Single-Residue Swaps in a Minibinder for a GNAT Family Acetyltransferase

The target is a GNAT family acetyltransferase from Sphingomonadales.

Target sequence: MNALPAGYELTFERIDAVAAHAYLTRSYWSAGIPLATVERALANSLAVAVWHEDAQVALARVVTDRATFAYLADVYVLEDHRGRGLSKAMVQALHDHADLQGLRRWSLFTLDAQSLYASLGWQPLAHPERAMERHFPDVYR

Starting binder sequence: QKFKFSSIDFSGLSKEEIDKLAIIMAEIYQKIQQLPSSIDKKLLRSLRKDFKEGFYNFFRYYEKNQ

Computed backbone of the complex, before any changes:
Amino acid sequence: MNALPAGYELTFERIDAVAAHAYLTRSYWSAGIPLATVERALANSLAVAVWHEDAQVALARVVTDRATFAYLADVYVLEDHRGRGLSKAMVQALHDHADLQGLRRWSLFTLDAQSLYASLGWQPLAHPERAMERHFPDVYR
Amino acid sequence: QKFKFSSIDFSGLSKEEIDKLAIIMAEIYQKIQQLPSSIDKKLLRSLRKDFKEGFYNFFRYYEKNQ
């Protein structure tokens, strides 16, 4: 298990919703998401952030009942802070969280980070034909 | 320090202007998050606090008027 580089702090106790909104509203997966929606999502999630010099530079969150499942969402690292293991550290911290032990299933969607998540024990769906969605891609327009 | 970003009044902007500003504001705040440690730490903390308040006020206004 790798410690974070010097100057970085991982925490579950200090989450900056304004910083999260600034990134997520410009992301390809949440373009146009309102600040109020980000605030509500964070209030109903277990979130972890990485801080550097009094700024939130990374975030991850799970939507979870803390009993049966977790959905990992909104993993980001600000561009100037990438390549330092921050995403891996955040996801590992969620995996190790006392309230998230014994879950039957963890799920996520990713455009292009399959190798990162594979390195953390995630696998492609064993039965993708069983997955279904109701998708509303224009909801923030 | 006399200027406060958090005190800016956005009510005179057209819909097109406010929509473009929303994109720019999110970009600016993200760049402020990445400012280097070589800047005066007290000044940087004060700047980030003012901008966070201003960005919050702007997006609350923007969302209420959609």
């Amino acid at each position: 298990m790798n410690a974070l580089p010097a100057g970085y702090e991982l925490t579950f106790e200090r989450i900056d919703a304004v910083a999260a909104h600034a990134y997520l509203t410009r992301s390809y997966w949440s373009a146009g998401i309102p600040l109020a929606t980000v605030e509500r999502a964070l209030a109903n999630s277990l979130a972890v952030a990485v801080w550097h010099e009094d700024a939130q530079v990374a975030l991850a969150r799970v939507v979870t009942d803390r009993a049966t499942f977790a959905y990992l969402a909104d993993v980001y690292v600000l561009e100037d802070h990438r390549g330092r293991g921050l995403s891996k550290a955040m996801v590992q911290a969620l995996h190790d969280h006392a309230d998230l032990q014994g879950l039957r299933r963890w799920s996520l969607f990713t455009l292009d980070a399959q190798s990162l998540y594979a390195s953390l024990g995630w696998q492609p769906l064993a039965h993708p034909e069983r997955a279904m969605e109701r998708h509303f891609p224009d909801v923030y327009r | 320090q006399k200027f406060k970003f958090s005190s800016i009044d956005f009510s005179g902007l057209s819909k097109e202007e406010i929509d473009k500003l929303a994109i720019i504001m999110a970009e600016i705040y993200q760049k402020i998050q990445q400012l280097p440690s070589s800047i005066d730490k007290k000044l940087l903390r004060s700047l980030r606090k003012d901008f966070k308040e201003g960005f919050y006020n702007f997006f609350r206004y923007y969302e209420k008027n959609q």

Every structure and every effect on binding described here comes from a structure prediction model, so treat them as reasonable guesses and not as laboratory measurements.

1. The reference is the starting design. In its second helix, binder residue E63 packs against target residues P34 and L35, and its side chain hydrogen-bonds to the backbone of L35 and A36. What happens with E63K, which trades a negative charge for a positive one?
Result: Predicted binding is far weaker, and the reference stays as it was. The model finds no placement of this variant that it trusts, so there are no new contacts to read. A likely reason is that lysine cannot stand in for the negatively charged group that glutamate offers the target's backbone here.

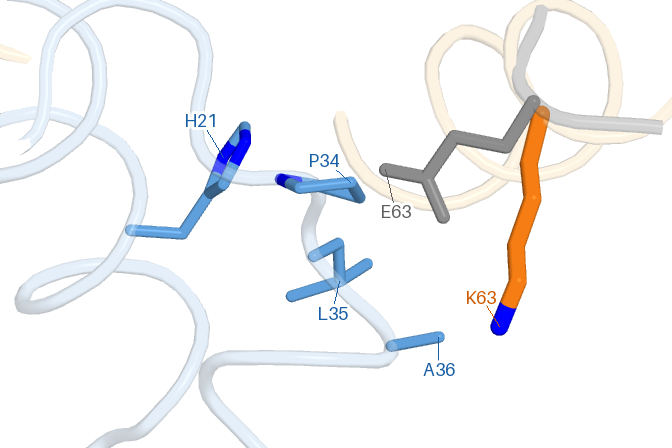
Close-up of E63K laid onto the earlier design's pose, with the old side chain in gray, the new one in orange and target residues H21, P34, L35 and A36 in blue. Only one of the repeated predictions is pictured each time, with dashes for its possible hydrogen bonds; the discussion ignores those that don't recur across predictions.

2. Binder residue K52, also in helix 2, packs on the target's D16 and V18 and forms a salt bridge with D16. How does the reference fare with K52N, a shorter, uncharged side chain?
Result: The variant ranks far worse and is not kept. Again the model offers no dependable pose, so the new residue's contacts are unknown. Asparagine carries no positive charge to pair with D16, which probably accounts for at least part of the loss.

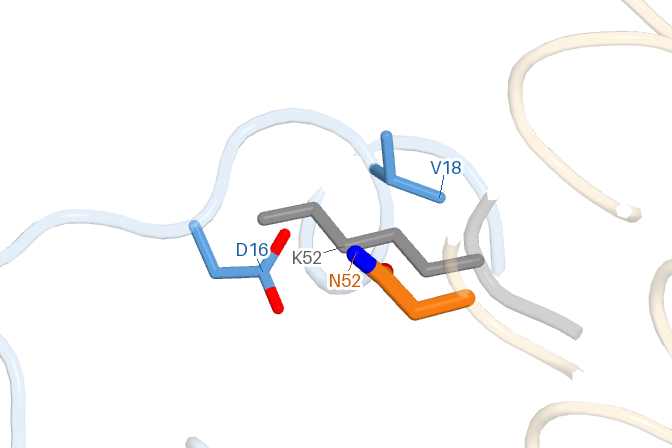
Close-up of K52N, with target residues D16 and V18.

3. Further along helix 2, the binder's R60 packs on target residue L35 and forms a salt bridge with the target's E39. Does the interface need this long, charged side chain, or will R60T do?
Result: There is no real change in predicted binding, and the reference stands. T60 only grazes L35 and the salt bridge is gone, while the binder's Q33 now packs on the target's A19. The R60 contacts seem to contribute little in the model, though the gain at Q33 may offset some of their loss.

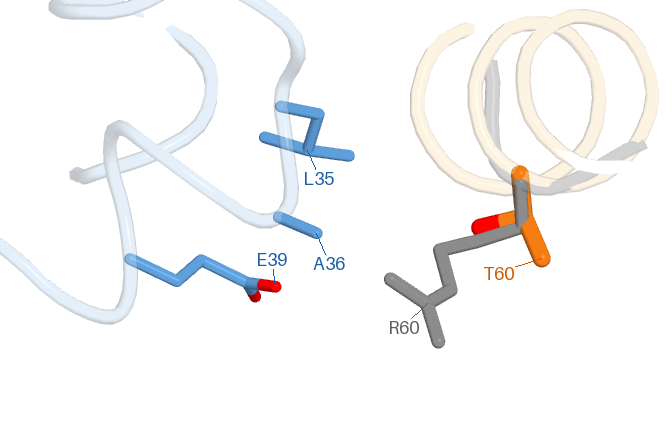
Close-up of R60T, with target residues L35, A36 and E39.

4. In helix 1, the binder's E27 packs on the target's R26, a pairing of opposite charges. What does E27L do, keeping some bulk but dropping the charge?
Result: The variant ranks level with the reference, which is retained. L27 still packs on R26, although the binder's R60 no longer packs on L35. Contact with the carbon-rich part of arginine's side chain may be enough here, without an opposite charge.

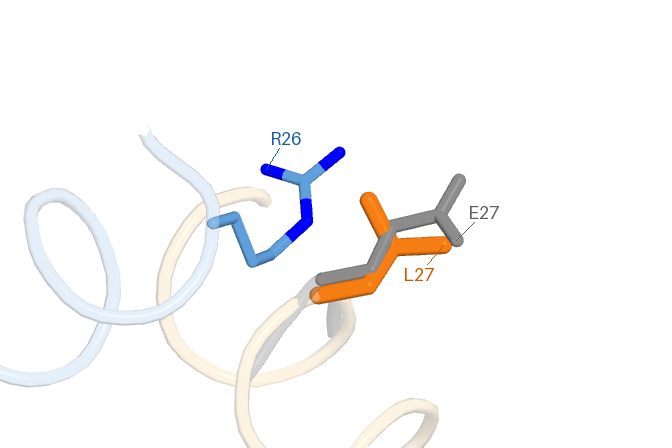
Close-up of E27L, with target residue R26.

5. The binder's Y56, in helix 2, packs on target residues V18 and L35. Can a flexible, nonpolar side chain replace the aromatic ring, as in Y56M?
Result: The modelled interface neither improves nor deteriorates noticeably, so the swap is not adopted. M56 keeps its packing on V18 but loses L35, and the binder's R60 also comes away from L35. Since methionine is nonpolar too, it plausibly preserves enough of the contact with V18.

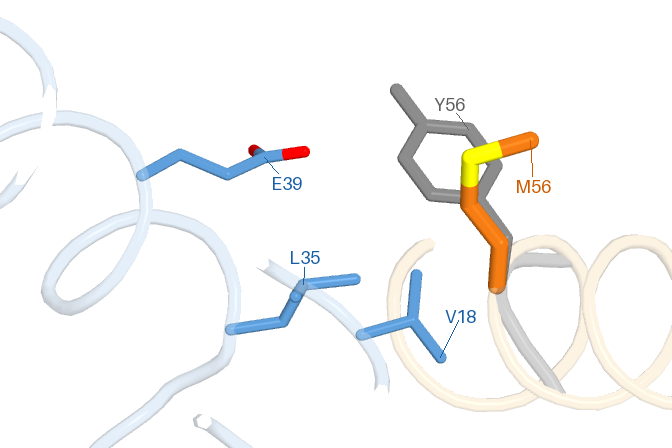
Close-up of Y56M, with target residues V18, L35 and E39.

6. Binder residue Y62 sits in helix 2 but makes no steady contact with the target. What should be expected of Y62K, which replaces an aromatic ring with a positive charge?
Result: Predicted binding is essentially unchanged, and the reference remains in place. K62 has no steady target contact either. With nothing at the interface to lose or gain, a flat outcome makes sense.

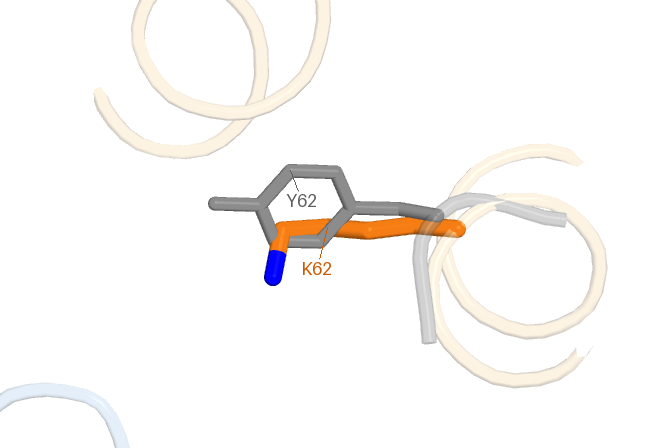
Close-up of Y62K, where no target residue is close enough to be drawn.

7. The binder's A26, in helix 1, is a small residue packed on the target's A22 and R26. What follows from A26P, given that proline is bulkier but often disrupts helices?
Result: The variant is a far better predicted binder, and P26 is carried forward in the new reference. P26 packs on A22, T25 and R26 of the target, while the binder's R60 loses both its packing on L35 and its salt bridge with E39. The larger nonpolar surface of proline probably helps, but one added contact may not explain so large a gain.

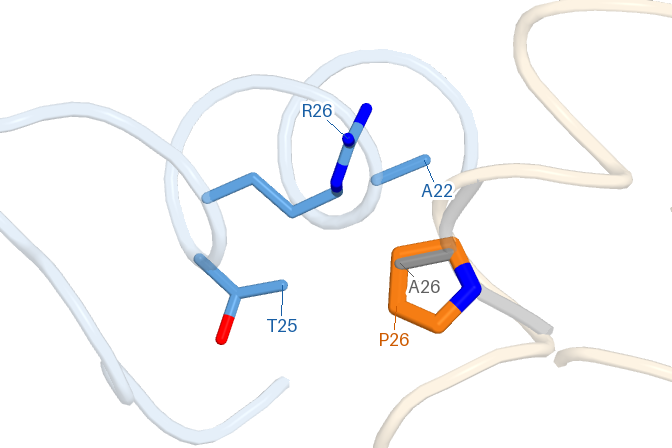
Close-up of A26P, with target residues A22, T25 and R26.

8. In the P26 reference, the binder's Q33 lies in helix 1 and makes only marginal contact with target residues D16, A19, A55, Q56 and L78. Would a nonpolar side chain use this spot better, as in Q33I?
Result: The variant ranks about the same, so Q33 stays in the reference. I33 packs on A19 and L78, firmer contacts than glutamine had. The match is sensible, nonpolar against nonpolar, yet it brings no clear predicted benefit, and the contacts do not show why.

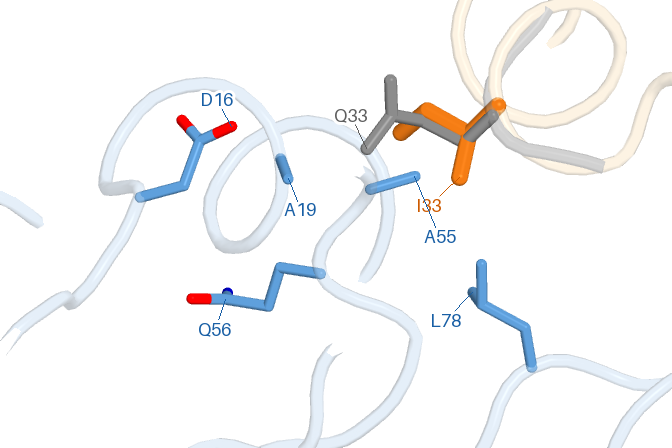
Close-up of Q33I, with target residues D16, A19, A55, Q56 and L78.

9. The same binder position, with the same marginal contacts, can also be given a charge. What does Q33D do against the P26 reference?
Result: The modelled interface deteriorates, and the swap is dropped. D33 packs on the target's A55 alone. A negative charge probably finds little to favor it beside nonpolar neighbors such as A19, A55 and L78, and the target's D16 is also nearby.

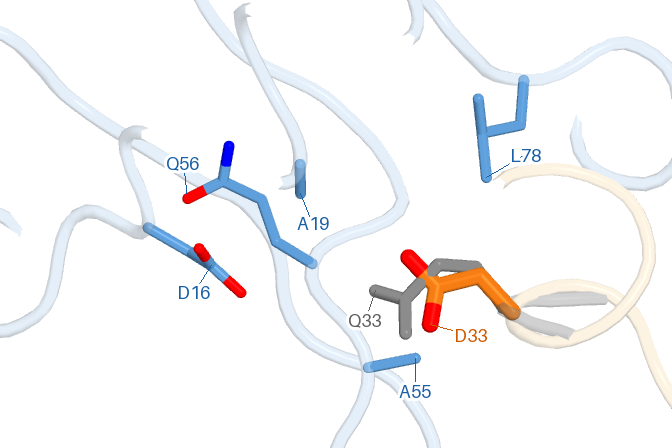
Close-up of Q33D, with target residues D16, A19, A55, Q56 and L78.

10. E63K returns, this time in the reference that carries P26. The binder's E63 still packs on target residues P34 and L35, and its side chain still hydrogen-bonds to the backbone of L35 and A36. Does the new background alter the answer?
Result: The variant is expected to be a far weaker binder, and E63 is kept. K63 just brushes A36. Elsewhere, the binder's F55 packs on V18 and its Y56 hydrogen-bonds to E39, but K52 loses its packing on D16. Those gains evidently do not make up for the missing glutamate, whose negative charge again looks important.

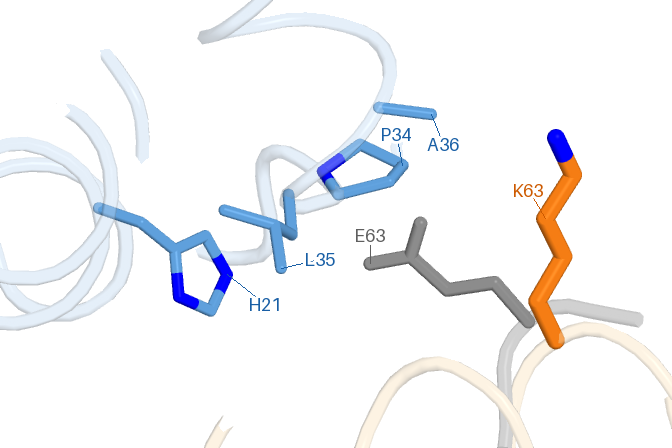
Close-up of E63K, with target residues H21, P34, L35 and A36.

11. In helix 1, the binder's Y29 packs on the target's V18, A19 and A22 and hydrogen-bonds to D16. What does Y29D, a much smaller and negatively charged side chain, do to the reference?
Result: Predicted binding is far weaker, and the reference is unchanged. The model gives no reliable pose to inspect. Aspartate lacks the broad aromatic surface of tyrosine and would put a second negative charge near D16, so a loss is plausible on both counts.

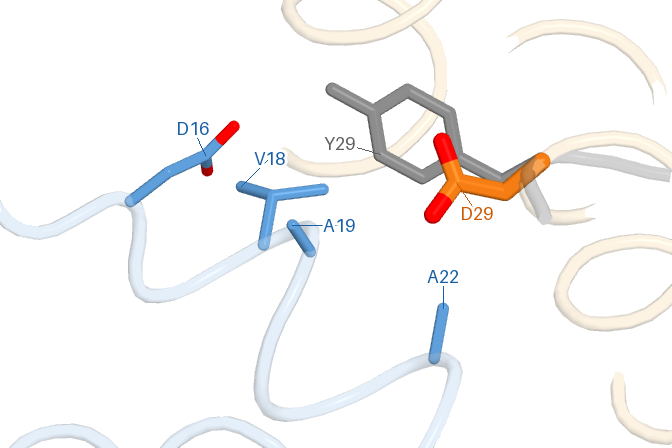
Close-up of Y29D laid onto the earlier design's pose, with target residues D16, V18, A19 and A22.

12. The binder's F55, in helix 2, makes only a light touch on the target's V18. F55Y keeps the aromatic ring and adds a hydroxyl group. Does that small addition matter?
Result: The variant ranks better, and Y55 joins P26 in the new reference. Y55 packs on V18, H21 and A22, and its side chain hydrogen-bonds to H21 and to the backbone of A22. The added hydroxyl probably makes the difference, because it allows hydrogen bonds that phenylalanine cannot form.

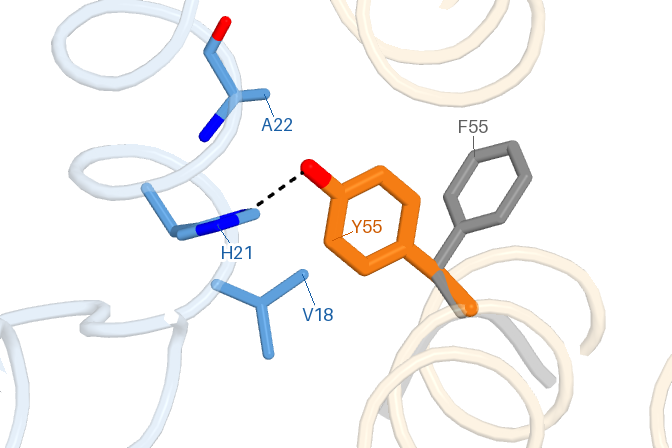
Close-up of F55Y, with target residues V18, H21 and A22.

13. With P26 and Y55 in place, the binder's E63 keeps its packing on target residues P34 and L35 and its side-chain hydrogen bonds to the backbone of L35 and A36. Could E63I succeed by offering a nonpolar side chain to L35?
Result: The variant is a far poorer predicted binder, and the reference holds. I63 makes no steady contact with the target at all. Isoleucine cannot form glutamate's side-chain hydrogen bonds, which likely outweighs any appeal of its nonpolar surface.

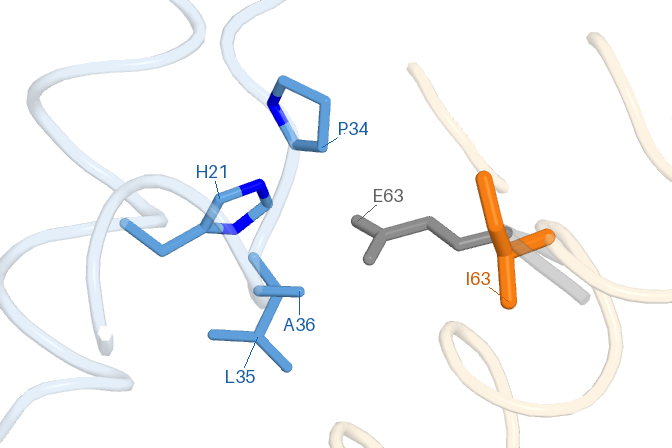
Close-up of E63I, with target residues H21, P34, L35 and A36.

14. In the current reference, the binder's Q33 side chain hydrogen-bonds to the backbone of the target's Q56. Is that bond worth more than the nonpolar contacts Q33L might make?
Result: The modelled interface improves, and L33 enters the reference beside P26 and Y55. L33 packs on the target's A19, A55 and L78. Its nonpolar side chain probably suits these neighbors well enough to repay the lost hydrogen bond. Q33I was tried before Y55 was present, so the two results do not cleanly rank leucine against isoleucine.

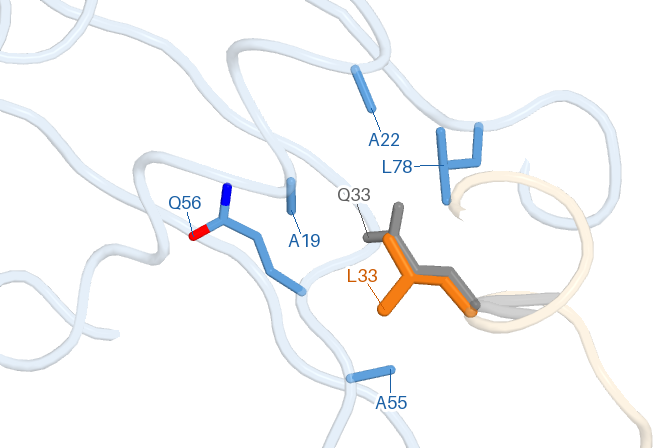
Close-up of Q33L, with target residues A19, A22, A55, Q56 and L78.

15. The binder's E27 still packs on the target's R26. E27D keeps the negative charge on a shorter side chain. Does the change help, hurt or do neither?
Result: Predicted binding is about the same, and E27 remains. D27 packs on R26 and also forms a salt bridge with it. That extra pairing brings no visible benefit, perhaps because this spot is tolerant, as the E27L variant also suggests.

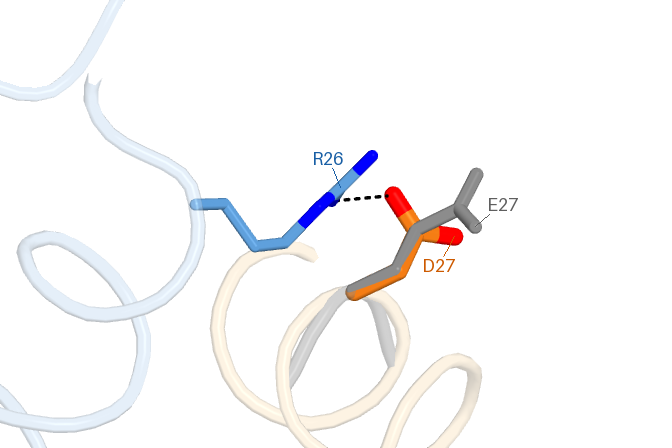
Close-up of E27D, with target residue R26.

16. The binder's P26 now packs on the target's A22, T25 and R26. What becomes of the reference with P26K, which brings a long, positively charged side chain to the same place?
Result: The variant ranks far worse, and P26 is retained. K26 keeps T25 and R26 but loses A22. The binder's E27 also stops packing on R26, and Y29 loses its hydrogen bond to D16. Placing lysine beside R26 sets two positive charges close together, a probable source of trouble.

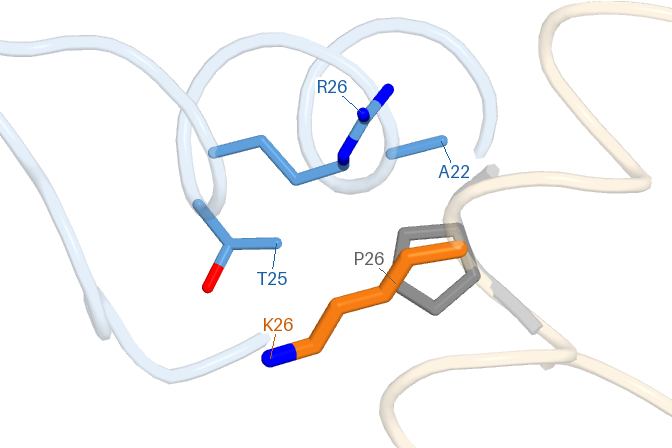
Close-up of P26K, with target residues A22, T25 and R26.

17. The binder's Y55 packs on the target's V18, H21 and A22, and its side chain hydrogen-bonds to H21 and to the backbone of A22. Y55F removes only the hydroxyl. Does the reference, now with L33, still depend on it?
Result: The variant is expected to be a weaker binder, so Y55 stays. F55 retains only a faint contact with V18. Together with F55Y, this points to the hydroxyl as the useful feature, both before and after L33 is introduced.

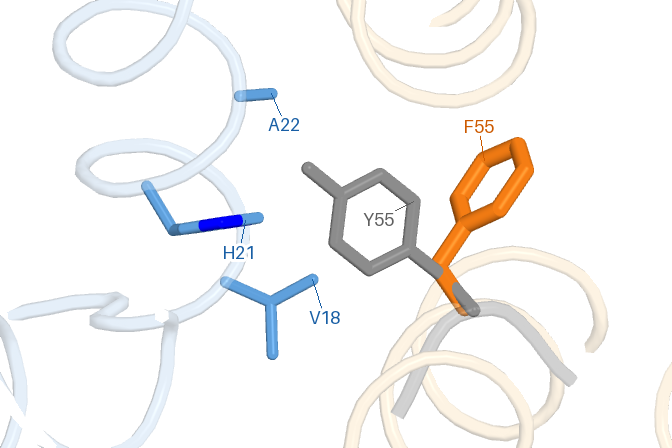
Close-up of Y55F, with target residues V18, H21 and A22.

The best design is therefore the reference carrying A26P, F55Y and Q33L, and its predicted binding is far stronger than that of the starting design.

Final binder sequence: QKFKFSSIDFSGLSKEEIDKLAIIMPEIYQKILQLPSSIDKKLLRSLRKDFKEGYYNFFRYYEKNQ

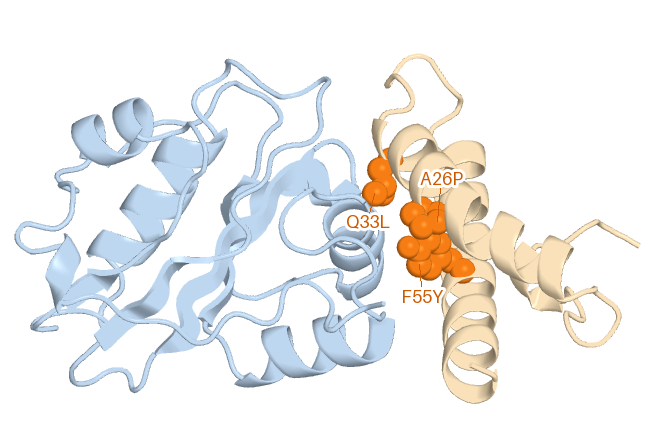
The whole final complex, with the target in pale blue, the binder in pale orange and the side chains that differ from the start as orange spheres.

What this target wants from a binder

The predictions favor a helix 1 that lays compact, nonpolar or aromatic side chains along the target's A19, A22 and L78. At binder position 26, proline is preferred to alanine and to lysine, so a positive charge beside the target's R26 is best avoided. Position 29 appears to need tyrosine's size, and aspartate fares badly there. Position 33 favors leucine; aspartate is a poor choice, and isoleucine's neutral result came in a different background.

In helix 2, position 63 calls for glutamate, since both lysine and isoleucine are heavily penalized. Position 52 favors lysine opposite the target's D16, although asparagine is the only alternative tried. Position 55 favors tyrosine over phenylalanine, with the hydroxyl group the likely reason.

Positions 27, 56, 60 and 62 tolerate the swaps tried, so they offer room for change. Other contacts, such as binder R45 with the target's D54, look sensible in the model but remain untested by any swap.